# Reading a Lysine-Rich Face: A Nanobody Against an MSP Domain

How does a small binding domain hold a surface that is greasy in some places and strongly charged in others? The site here lies on an MSP domain-containing protein from the nematode *Angiostrongylus*. Lysines stand along its strands, with valine and leucine side chains close by. A neighbouring loop offers proline, asparagine and exposed backbone. A binder has to answer positive charge, cover greasy surface and satisfy polar groups, all within one small footprint.

The binder is a nanobody, a single antibody domain that reaches its target mostly through loops called CDRs. Every structure and every binding outcome described here is computed; none has been measured in a laboratory.

Target sequence: MKVEPGIVNFSTAGGKLNVVLRNEVGARVAFKVKCSNNHEYGILPIYGFIKVSETASLEITRLPGKPKEDKMVILWEEAKASSTEAKDAFTNPTNVQSITVPLIQSSS

Starting nanobody sequence: QVQLVESGGGLVQAGGSLRLSCAASESIFSNYDMGWFRQAPGPEREFVATIRRSDGSTYYRNSVKGRFTISRDNAKNTVYLQMNNMKPEDTAVYYCAADLDGELDDYNFVDYWGQGTQVTVSS

Predicted structure:
Amino acid sequence: MKVEPGIVNFSTAGGKLNVVLRNEVGARVAFKVKCSNNHEYGILPIYGFIKVSETASLEITRLPGKPKEDKMVILWEEAKASSTEAKDAFTNPTNVQSITVPLIQSSS
Amino acid sequence: QVQLVESGGGLVQAGGSLRLSCAASESIFSNYDMGWFRQAPGPEREFVATIRRSDGSTYYRNSVKGRFTISRDNAKNTVYLQMNNMKPEDTAVYYCAADLDGELDDYNFVDYWGQGTQVTVSS
Repeated sequence: MKVEPGIVNFSTAGGKLNVVLRNEVGARVAFKVKCSNNHEYGILPIYGFIKVSETASLEITRLPGKPKEDKMVILWEEAKASSTEAKDAFTNPTNVQSITVPLIQSSS
Repeated sequence: QVQLVESGGGLVQAGGSLRLSCAASESIFSNYDMGWFRQAPGPEREFVATIRRSDGSTYYRNSVKGRFTISRDNAKNTVYLQMNNMKPEDTAVYYCAADLDGELDDYNFVDYWGQGTQVTVSS
């Protein structure tokens, strides 16, 4: 699993930016997203599947605000072929992996 | 399916002691940092203590330092909270928590919660 960009940088004016998840694992994956600051950040989707060799896009919205260092953590696991709900991969985890993406604000 | 099961809650007199247990599934115990939160009447669960899976290092809320001790029993997949010199303000529902690569002192990162166990400290 790869994430691009590896750091998300917002201005103090906030806005919307995308992060791309790339499935380089040899199987379908399920993912879950969690964030240190749910008051100022919205992330969509927070659950999903990514087919072999495909990508998913996370839309990250930040409200205008003062600079603060935050992060999002993307949990992922190989999905069972029969799974139809990504959330279910995280109810009974077997081998969950994680990627941490800093959410920062730069002064322009 | 139940991943974390707390036990050991109850009524204790001020100055007394109580030990909470959290039995975890093997997959959670082996792969997640574990800790305790508590909720008195009010809006939020507050952090109490955490223990890291990697090196067993511990962190405590300031108001419980020196009175509470978190520990692990790897043979039983169980985390304990030893609570000494208890005060009425420790009265709350205590929740076992598990977190992967977040910050266990931040409820936003908790991946799994127990059902909670009531602790009441009488004056």

Residues are numbered sequentially along each chain, so the nanobody numbers do not follow an antibody numbering scheme.

In the starting model, CDR3 does most of the work. Binder residues D99 and D111 form salt bridges with target lysines, D99 with K34 and D111 with both K32 and K34. Binder E103 pairs with target K71. Binder L100 rests on target L75 and V96, while F109 covers a patch made of K34, C35, S36, K71 and V73. Binder D101 hydrogen-bonds to target S98, and the side chain of Y112 reaches the backbone of target F90. Outside the CDRs, framework residue Q3 hydrogen-bonds to the backbone of target T91.

## The aromatic and greasy contacts of CDR3

The first candidate carries two CDR3 substitutions, F109Y + Y112F. It is predicted to bind much worse, so the starting design remains the working design. Before the change, F109 lies across the K34–V73 patch and Y112 hydrogen-bonds to the backbone of F90. Afterwards the model finds no reliable placement for either residue. One likely factor is that phenylalanine lacks the hydroxyl of tyrosine, so F112 cannot make the old side-chain hydrogen bond. The pair does not show which substitution matters more.

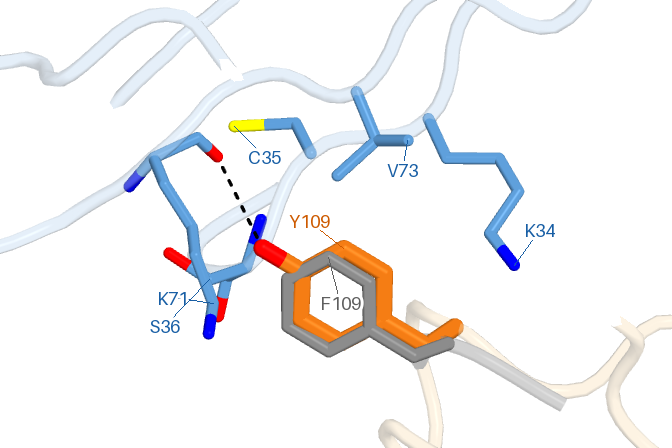
F109Y on the binder, with the old side chain in gray, the new one in orange and target residues K34, C35, S36, K71 and V73 in blue. Each close-up shows one of several predicted models, with close polar atoms joined by dashes; a bond that most other predictions lack is treated as absent in the text.

Next comes L100Y + F109G, also in CDR3. The prediction is again much worse, and the working design does not change. L100 had been resting on target L75 and V96, with its backbone hydrogen-bonded to K34, and F109 had its broad patch. Neither contact set survives in a dependable model. Glycine has no side chain with which to cover the F109 patch, which probably contributes, but the effect of L100Y cannot be separated from it.

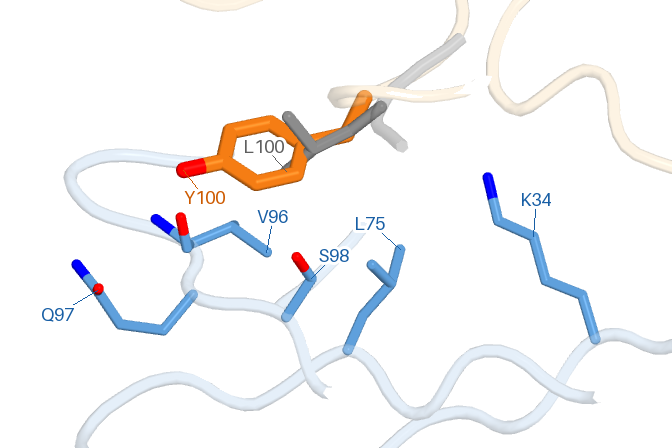
L100Y laid onto the earlier design's pose, with target residues K34, L75, V96, Q97 and S98.

## CDR1 position 31 and CDR3 position 106

N31I is a single substitution in CDR1. This candidate is predicted to bind much worse, and the starting design is still the one to beat. N31 makes no steady contact with the target, and the model gives no trustworthy position for I31. The contacts therefore do not explain the size of the drop.

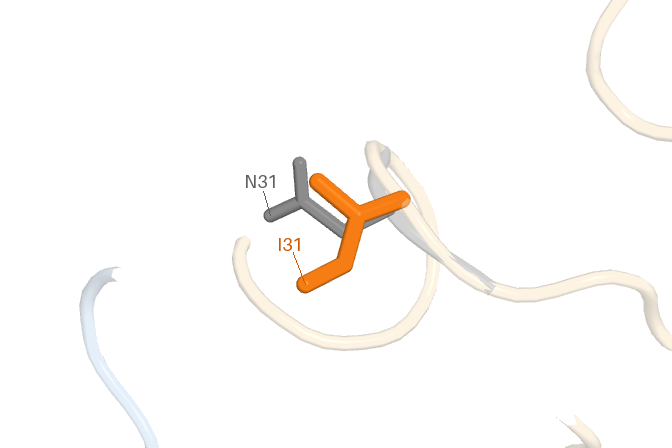
N31I laid onto the earlier design's pose, where no target residue is close enough to be drawn.

The following candidate pairs the same CDR1 substitution with one in CDR3: N31I + D106N. It is predicted to bind better than the starting design and becomes the working design. I31 now lies lightly against target P93, T94 and N95. D106 had only grazed target S36, whereas the side chain of N106 hydrogen-bonds to the S36 backbone. The salt bridge between binder E103 and target K71 is lost, so the gain has a cost. Asparagine is polar but uncharged, and that may suit this spot better than aspartate. Since N31I alone fared badly, D106N appears to matter to the pair, though D106N has not been tested alone.

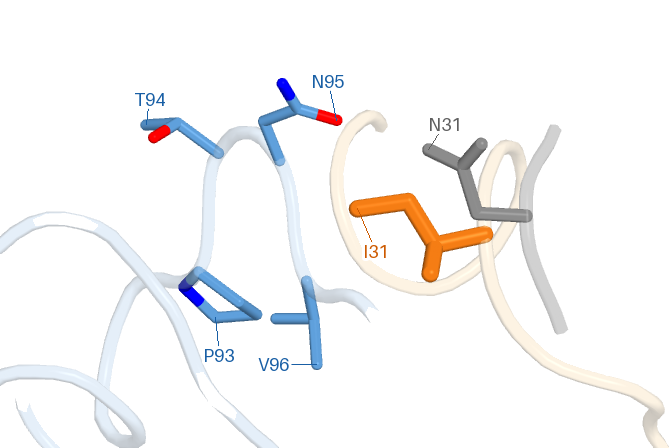
N31I on the binder, beside target residues P93, T94, N95 and V96.

## CDR3 around K71 and S36

From here, every candidate is built on a design containing I31 and N106. F109G now appears by itself, and it is predicted to bind much worse; the working design stands. F109 had kept its contacts with K34, C35, S36, K71 and V73, along with a backbone hydrogen bond to K34. With glycine there, the model no longer commits to a pose. The simplest inference is that the site needs the bulk of a side chain here, and this time no second substitution clouds the reading.

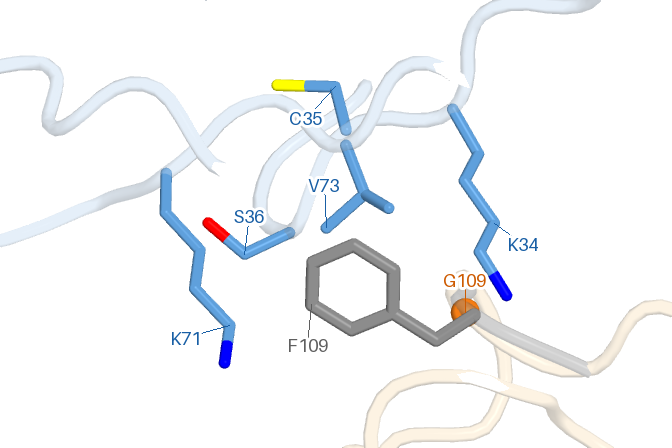
F109G laid onto the earlier design's pose, with target residues K34, C35, S36, K71 and V73.

G102S adds a small polar side chain to CDR3. Its predicted binding is much worse, and it is not carried forward. G102 makes only slight contact with target K71, and S102 has no dependable placement. Glycine allows a loop more backbone freedom than any other residue, so losing that freedom may be the problem, although the contacts cannot confirm it.

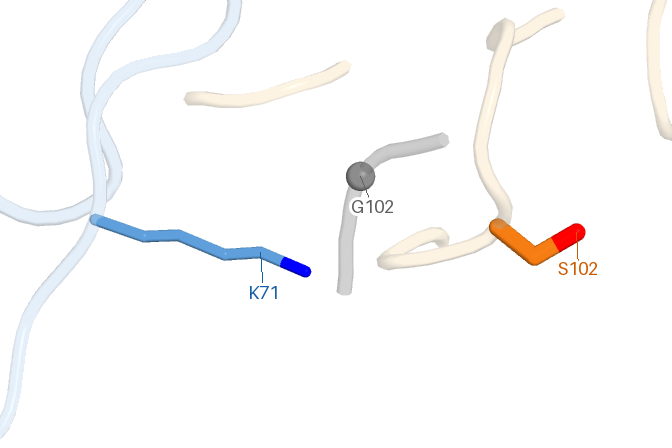
G102S laid onto the earlier design's pose, with target residue K71.

N106W replaces a compact amide with a large aromatic ring. The candidate is predicted to bind much worse, leaving the working design as it was. N106 had been hydrogen-bonded through its side chain to the backbone of S36, and no such contact can be assigned with confidence to W106. Tryptophan is much bulkier and mostly nonpolar, a plausible mismatch for a position that had served a polar partner.

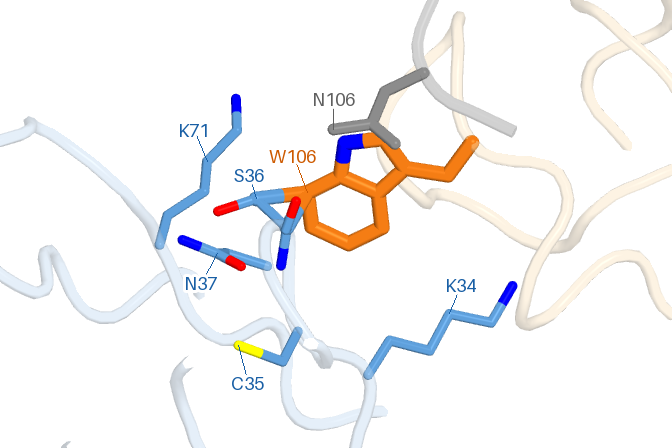
N106W on the binder, near target residues K34, C35, S36, N37 and K71.

D99Y + G102E changes two CDR3 positions near target lysines. Predicted binding falls sharply, and the working design is kept. In that design D99 is only loosely in touch with K34, and G102 with K71; the new residues have no settled positions. D99Y removes a negative charge facing a lysine, which may hurt. G102E adds one near K71, yet the pair still does poorly, so extra negative charge is evidently not enough to rescue it.

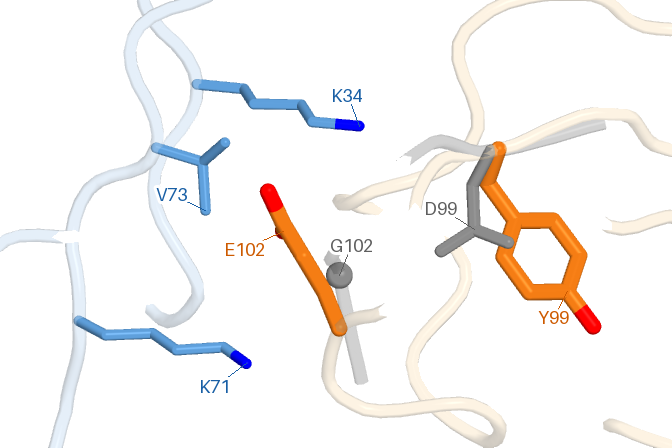
G102E and D99Y laid onto the earlier design's pose, with target residues K34, K71 and V73.

N106S + F109A shortens two side chains that both touch S36. It, too, is predicted to bind much worse and is set aside. The working design has the N106 hydrogen bond to the S36 backbone and the wide F109 contact; neither can be relied on in the new model. Alanine covers far less surface than phenylalanine, which fits the result for F109G. Whether serine at 106 would be tolerated without F109A is left open.

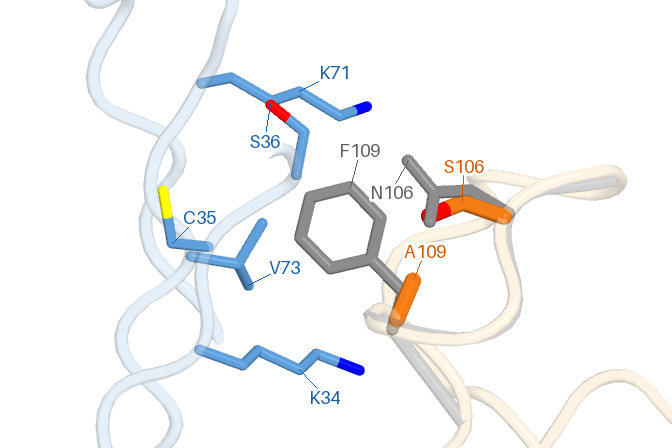
F109A and N106S laid onto the earlier design's pose, with target residues K34, C35, S36, K71 and V73.

## The proline loop and the lysine strands

I31N + E103L restores the original CDR1 residue and changes an acidic CDR3 residue. The candidate is predicted to bind much worse, so I31 and E103 both stay. I31 had been lightly against P93, T94 and N95, and E103 lightly against S36 and K71. Both sets of contacts become uncertain. Leucine cannot offer K71 a negative charge, and asparagine is less greasy than isoleucine beside a proline. Either loss could contribute.

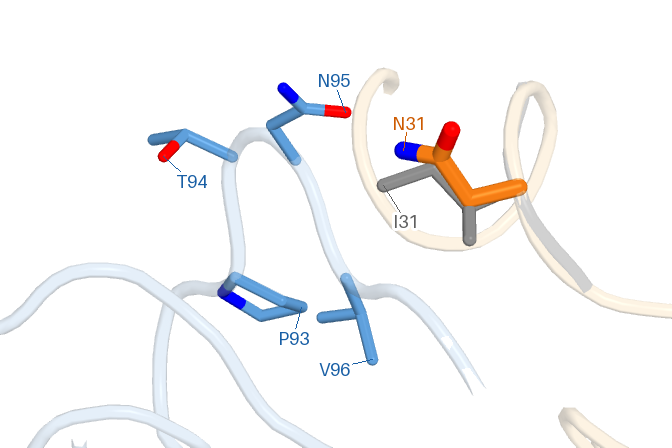
I31N laid onto the earlier design's pose, with target residues P93, T94, N95 and V96.

F109Q + D111Q puts glutamine at two CDR3 positions. The outcome is a much worse prediction, with no change to the working design. F109 had its usual patch, and D111 held salt bridges with K32 and K34. The model supports neither arrangement now. Glutamine is neutral, so it cannot replace the charge pairing of D111, a reasonable partial explanation alongside the loss of the aromatic ring at 109.

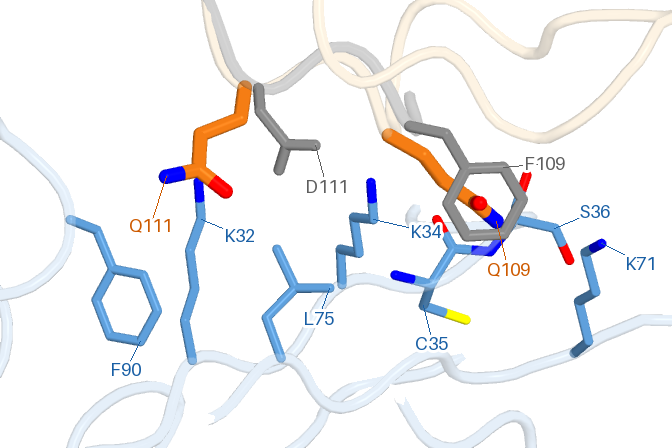
F109Q and D111Q laid onto the earlier design's pose, with target residues K32, K34, C35, S36, K71, L75 and F90.

D101Y + Y112K is another CDR3 pair. It is predicted to bind much worse and is dropped, even though some contacts remain visible. D101 had hydrogen-bonded to S98, with its backbone bonded to K71. Y101 instead lies against L75, V96 and S98, and its side chain hydrogen-bonds to the V96 backbone. K112 keeps none of the steady contact that Y112 made with F90 and P93. In CDR1, S27 exchanges a hydrogen bond to the P93 backbone for one to N92. Lysine also brings positive charge to an already lysine-rich face, which may add to the penalty.

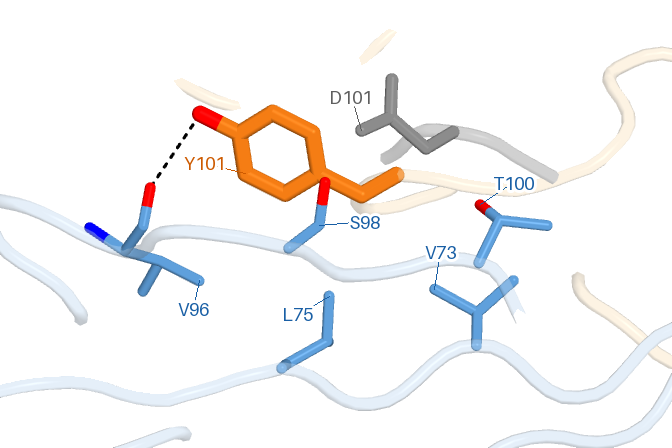
D101Y on the binder, beside target residues V73, L75, V96, S98 and T100.

I31R + L100V alters one residue in each loop. Its predicted binding is much worse, and the working design survives. R31 gains a side-chain hydrogen bond to the V96 backbone, and binder Y32 newly rests on P93. V100 keeps its backbone hydrogen bond to K34 and its contact with L75 but loses V96. Valine is smaller than leucine, consistent with that lost contact. The remaining contacts alone do not account for so large a drop.

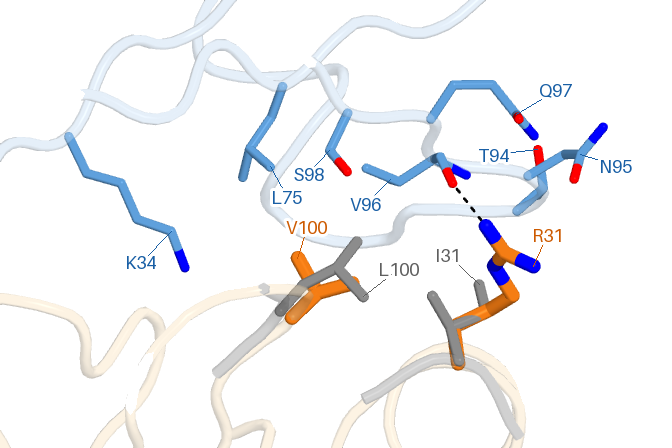
L100V and I31R on the binder, near target residues K34, L75, T94, N95, V96, Q97 and S98.

## Residues behind the contact surface

L104A trims a CDR3 side chain that has no steady contact with the target. The candidate is predicted to bind much better and becomes the new working design. A104 does not touch the target steadily either. The visible differences are in CDR1, where I28 and Y32 now rest against P93. An indirect effect on how the loops sit is possible, but the contacts do not show how position 104 would cause it.

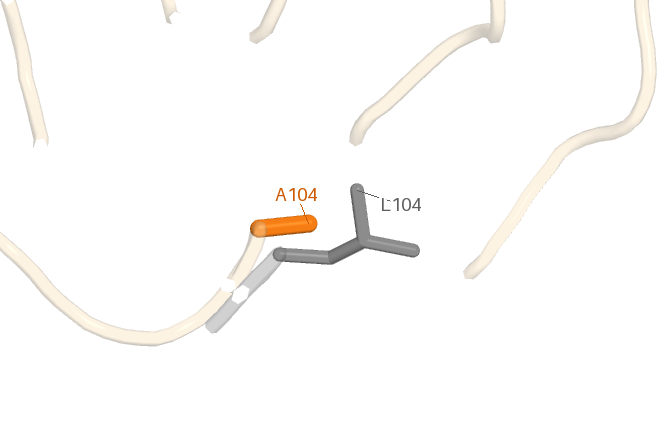
L104A on the binder, where no target residue is close enough to be drawn.

With A104 in place, the next candidate is Y32H + N106R. It is predicted to bind much worse and is not adopted. Y32 had been against P93 and N106 hydrogen-bonded to the S36 backbone; the model places neither replacement convincingly. Arginine is larger than asparagine and positively charged, a doubtful fit near K71. The contribution of Y32H remains unknown.

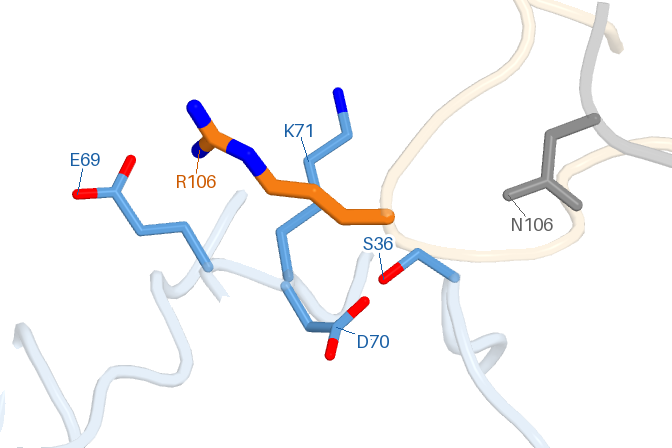
N106R laid onto the earlier design's pose, with target residues S36, E69, D70 and K71.

M34I exchanges one greasy CDR1 residue for another. It is predicted to bind about as well as the working design, which is retained. Neither M34 nor I34 steadily touches the target, although N108 of the binder gains a contact with target N38. The similar character of the two side chains may explain why so little changes.

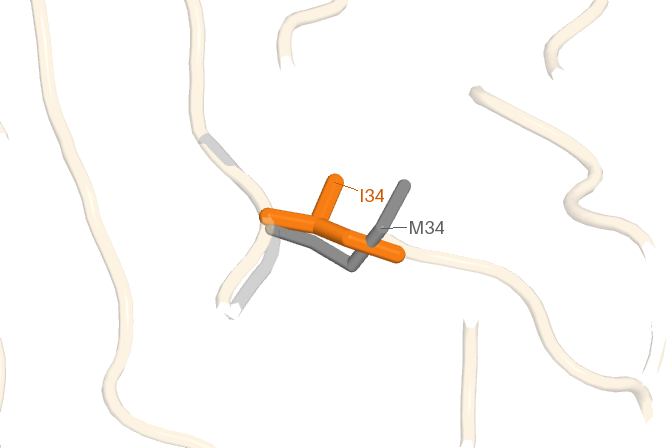
M34I on the binder, where no target residue is close enough to be drawn.

L100Q + N106H returns to two contact positions in CDR3. Predicted binding is much worse, and the working design is unchanged. L100 had rested on L75 and V96, while N106 bonded to the S36 backbone. Neither new side chain has a dependable pose. Glutamine is more polar than leucine, probably a poorer match for that greasy pair, but the share due to N106H is not isolated.

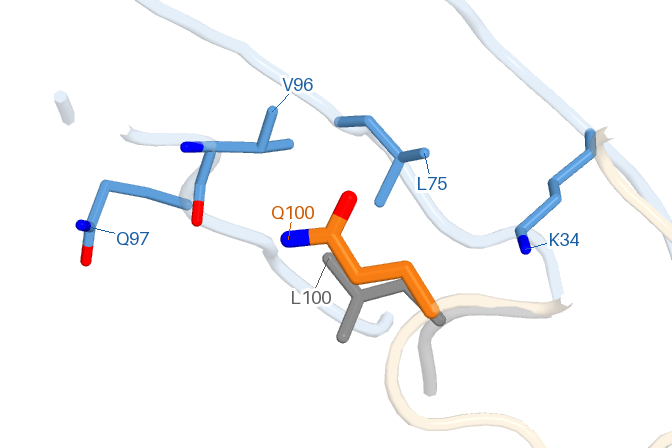
L100Q laid onto the earlier design's pose, with target residues K34, L75, V96 and Q97.

The best design overall is therefore the starting nanobody with N31I + D106N + L104A, predicted to bind much better than the original.

Final nanobody sequence: QVQLVESGGGLVQAGGSLRLSCAASESIFSIYDMGWFRQAPGPEREFVATIRRSDGSTYYRNSVKGRFTISRDNAKNTVYLQMNNMKPEDTAVYYCAADLDGEADNYNFVDYWGQGTQVTVSS

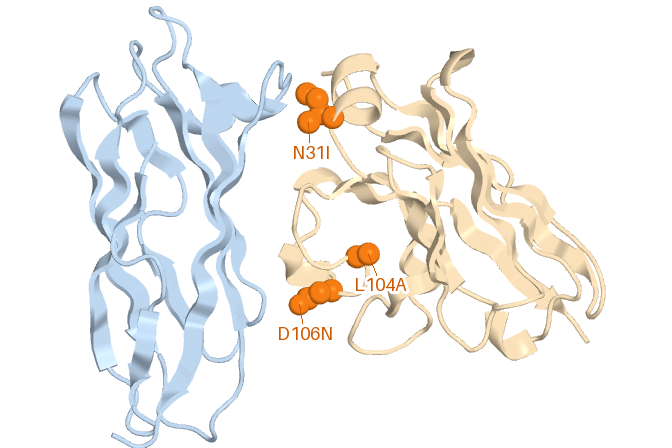
The whole final complex, with the target in pale blue, the binder in pale orange and the side chains that differ from the start shown as orange spheres.

## What this target wants from a binder

The predictions favor a CDR3 that combines greasy cover with negative charge. The clearest requirement is at 109: phenylalanine spans K34, C35, S36, K71 and V73, and glycine alone is enough to undo the predicted binding. Tyrosine, alanine and glutamine also fared badly there, though each came with another substitution. At 100, leucine suits L75 and V96; tyrosine, valine and glutamine all appeared in losing pairs, so its importance is likely rather than proven.

Acidic residues suit the lysines. In the final model, D99 pairs with K34 and D111 with K32 and K34, while D101 hydrogen-bonds to S98. E103 lies against K71 without a steady salt bridge. Replacing any of these four coincided with worse predictions, always in pairs. Y112 deserves similar care, since it reaches the F90 backbone and touches P93.

At 106, asparagine is the best residue seen, bonding to the S36 backbone. Tryptophan alone is unfavorable, and serine, arginine and histidine did poorly in company. Glycine at 102 is also best left alone, since even serine was costly.

In CDR1, a greasy residue at 31 can meet P93 and T94, but its value depends on context: N31I failed alone and gained only alongside D106N. I28 and Y32 add contact with P93. Finally, residues that do not touch the target still deserve attention. L104A gave a large predicted gain and M34I almost none, and the contacts alone would not have foretold the difference.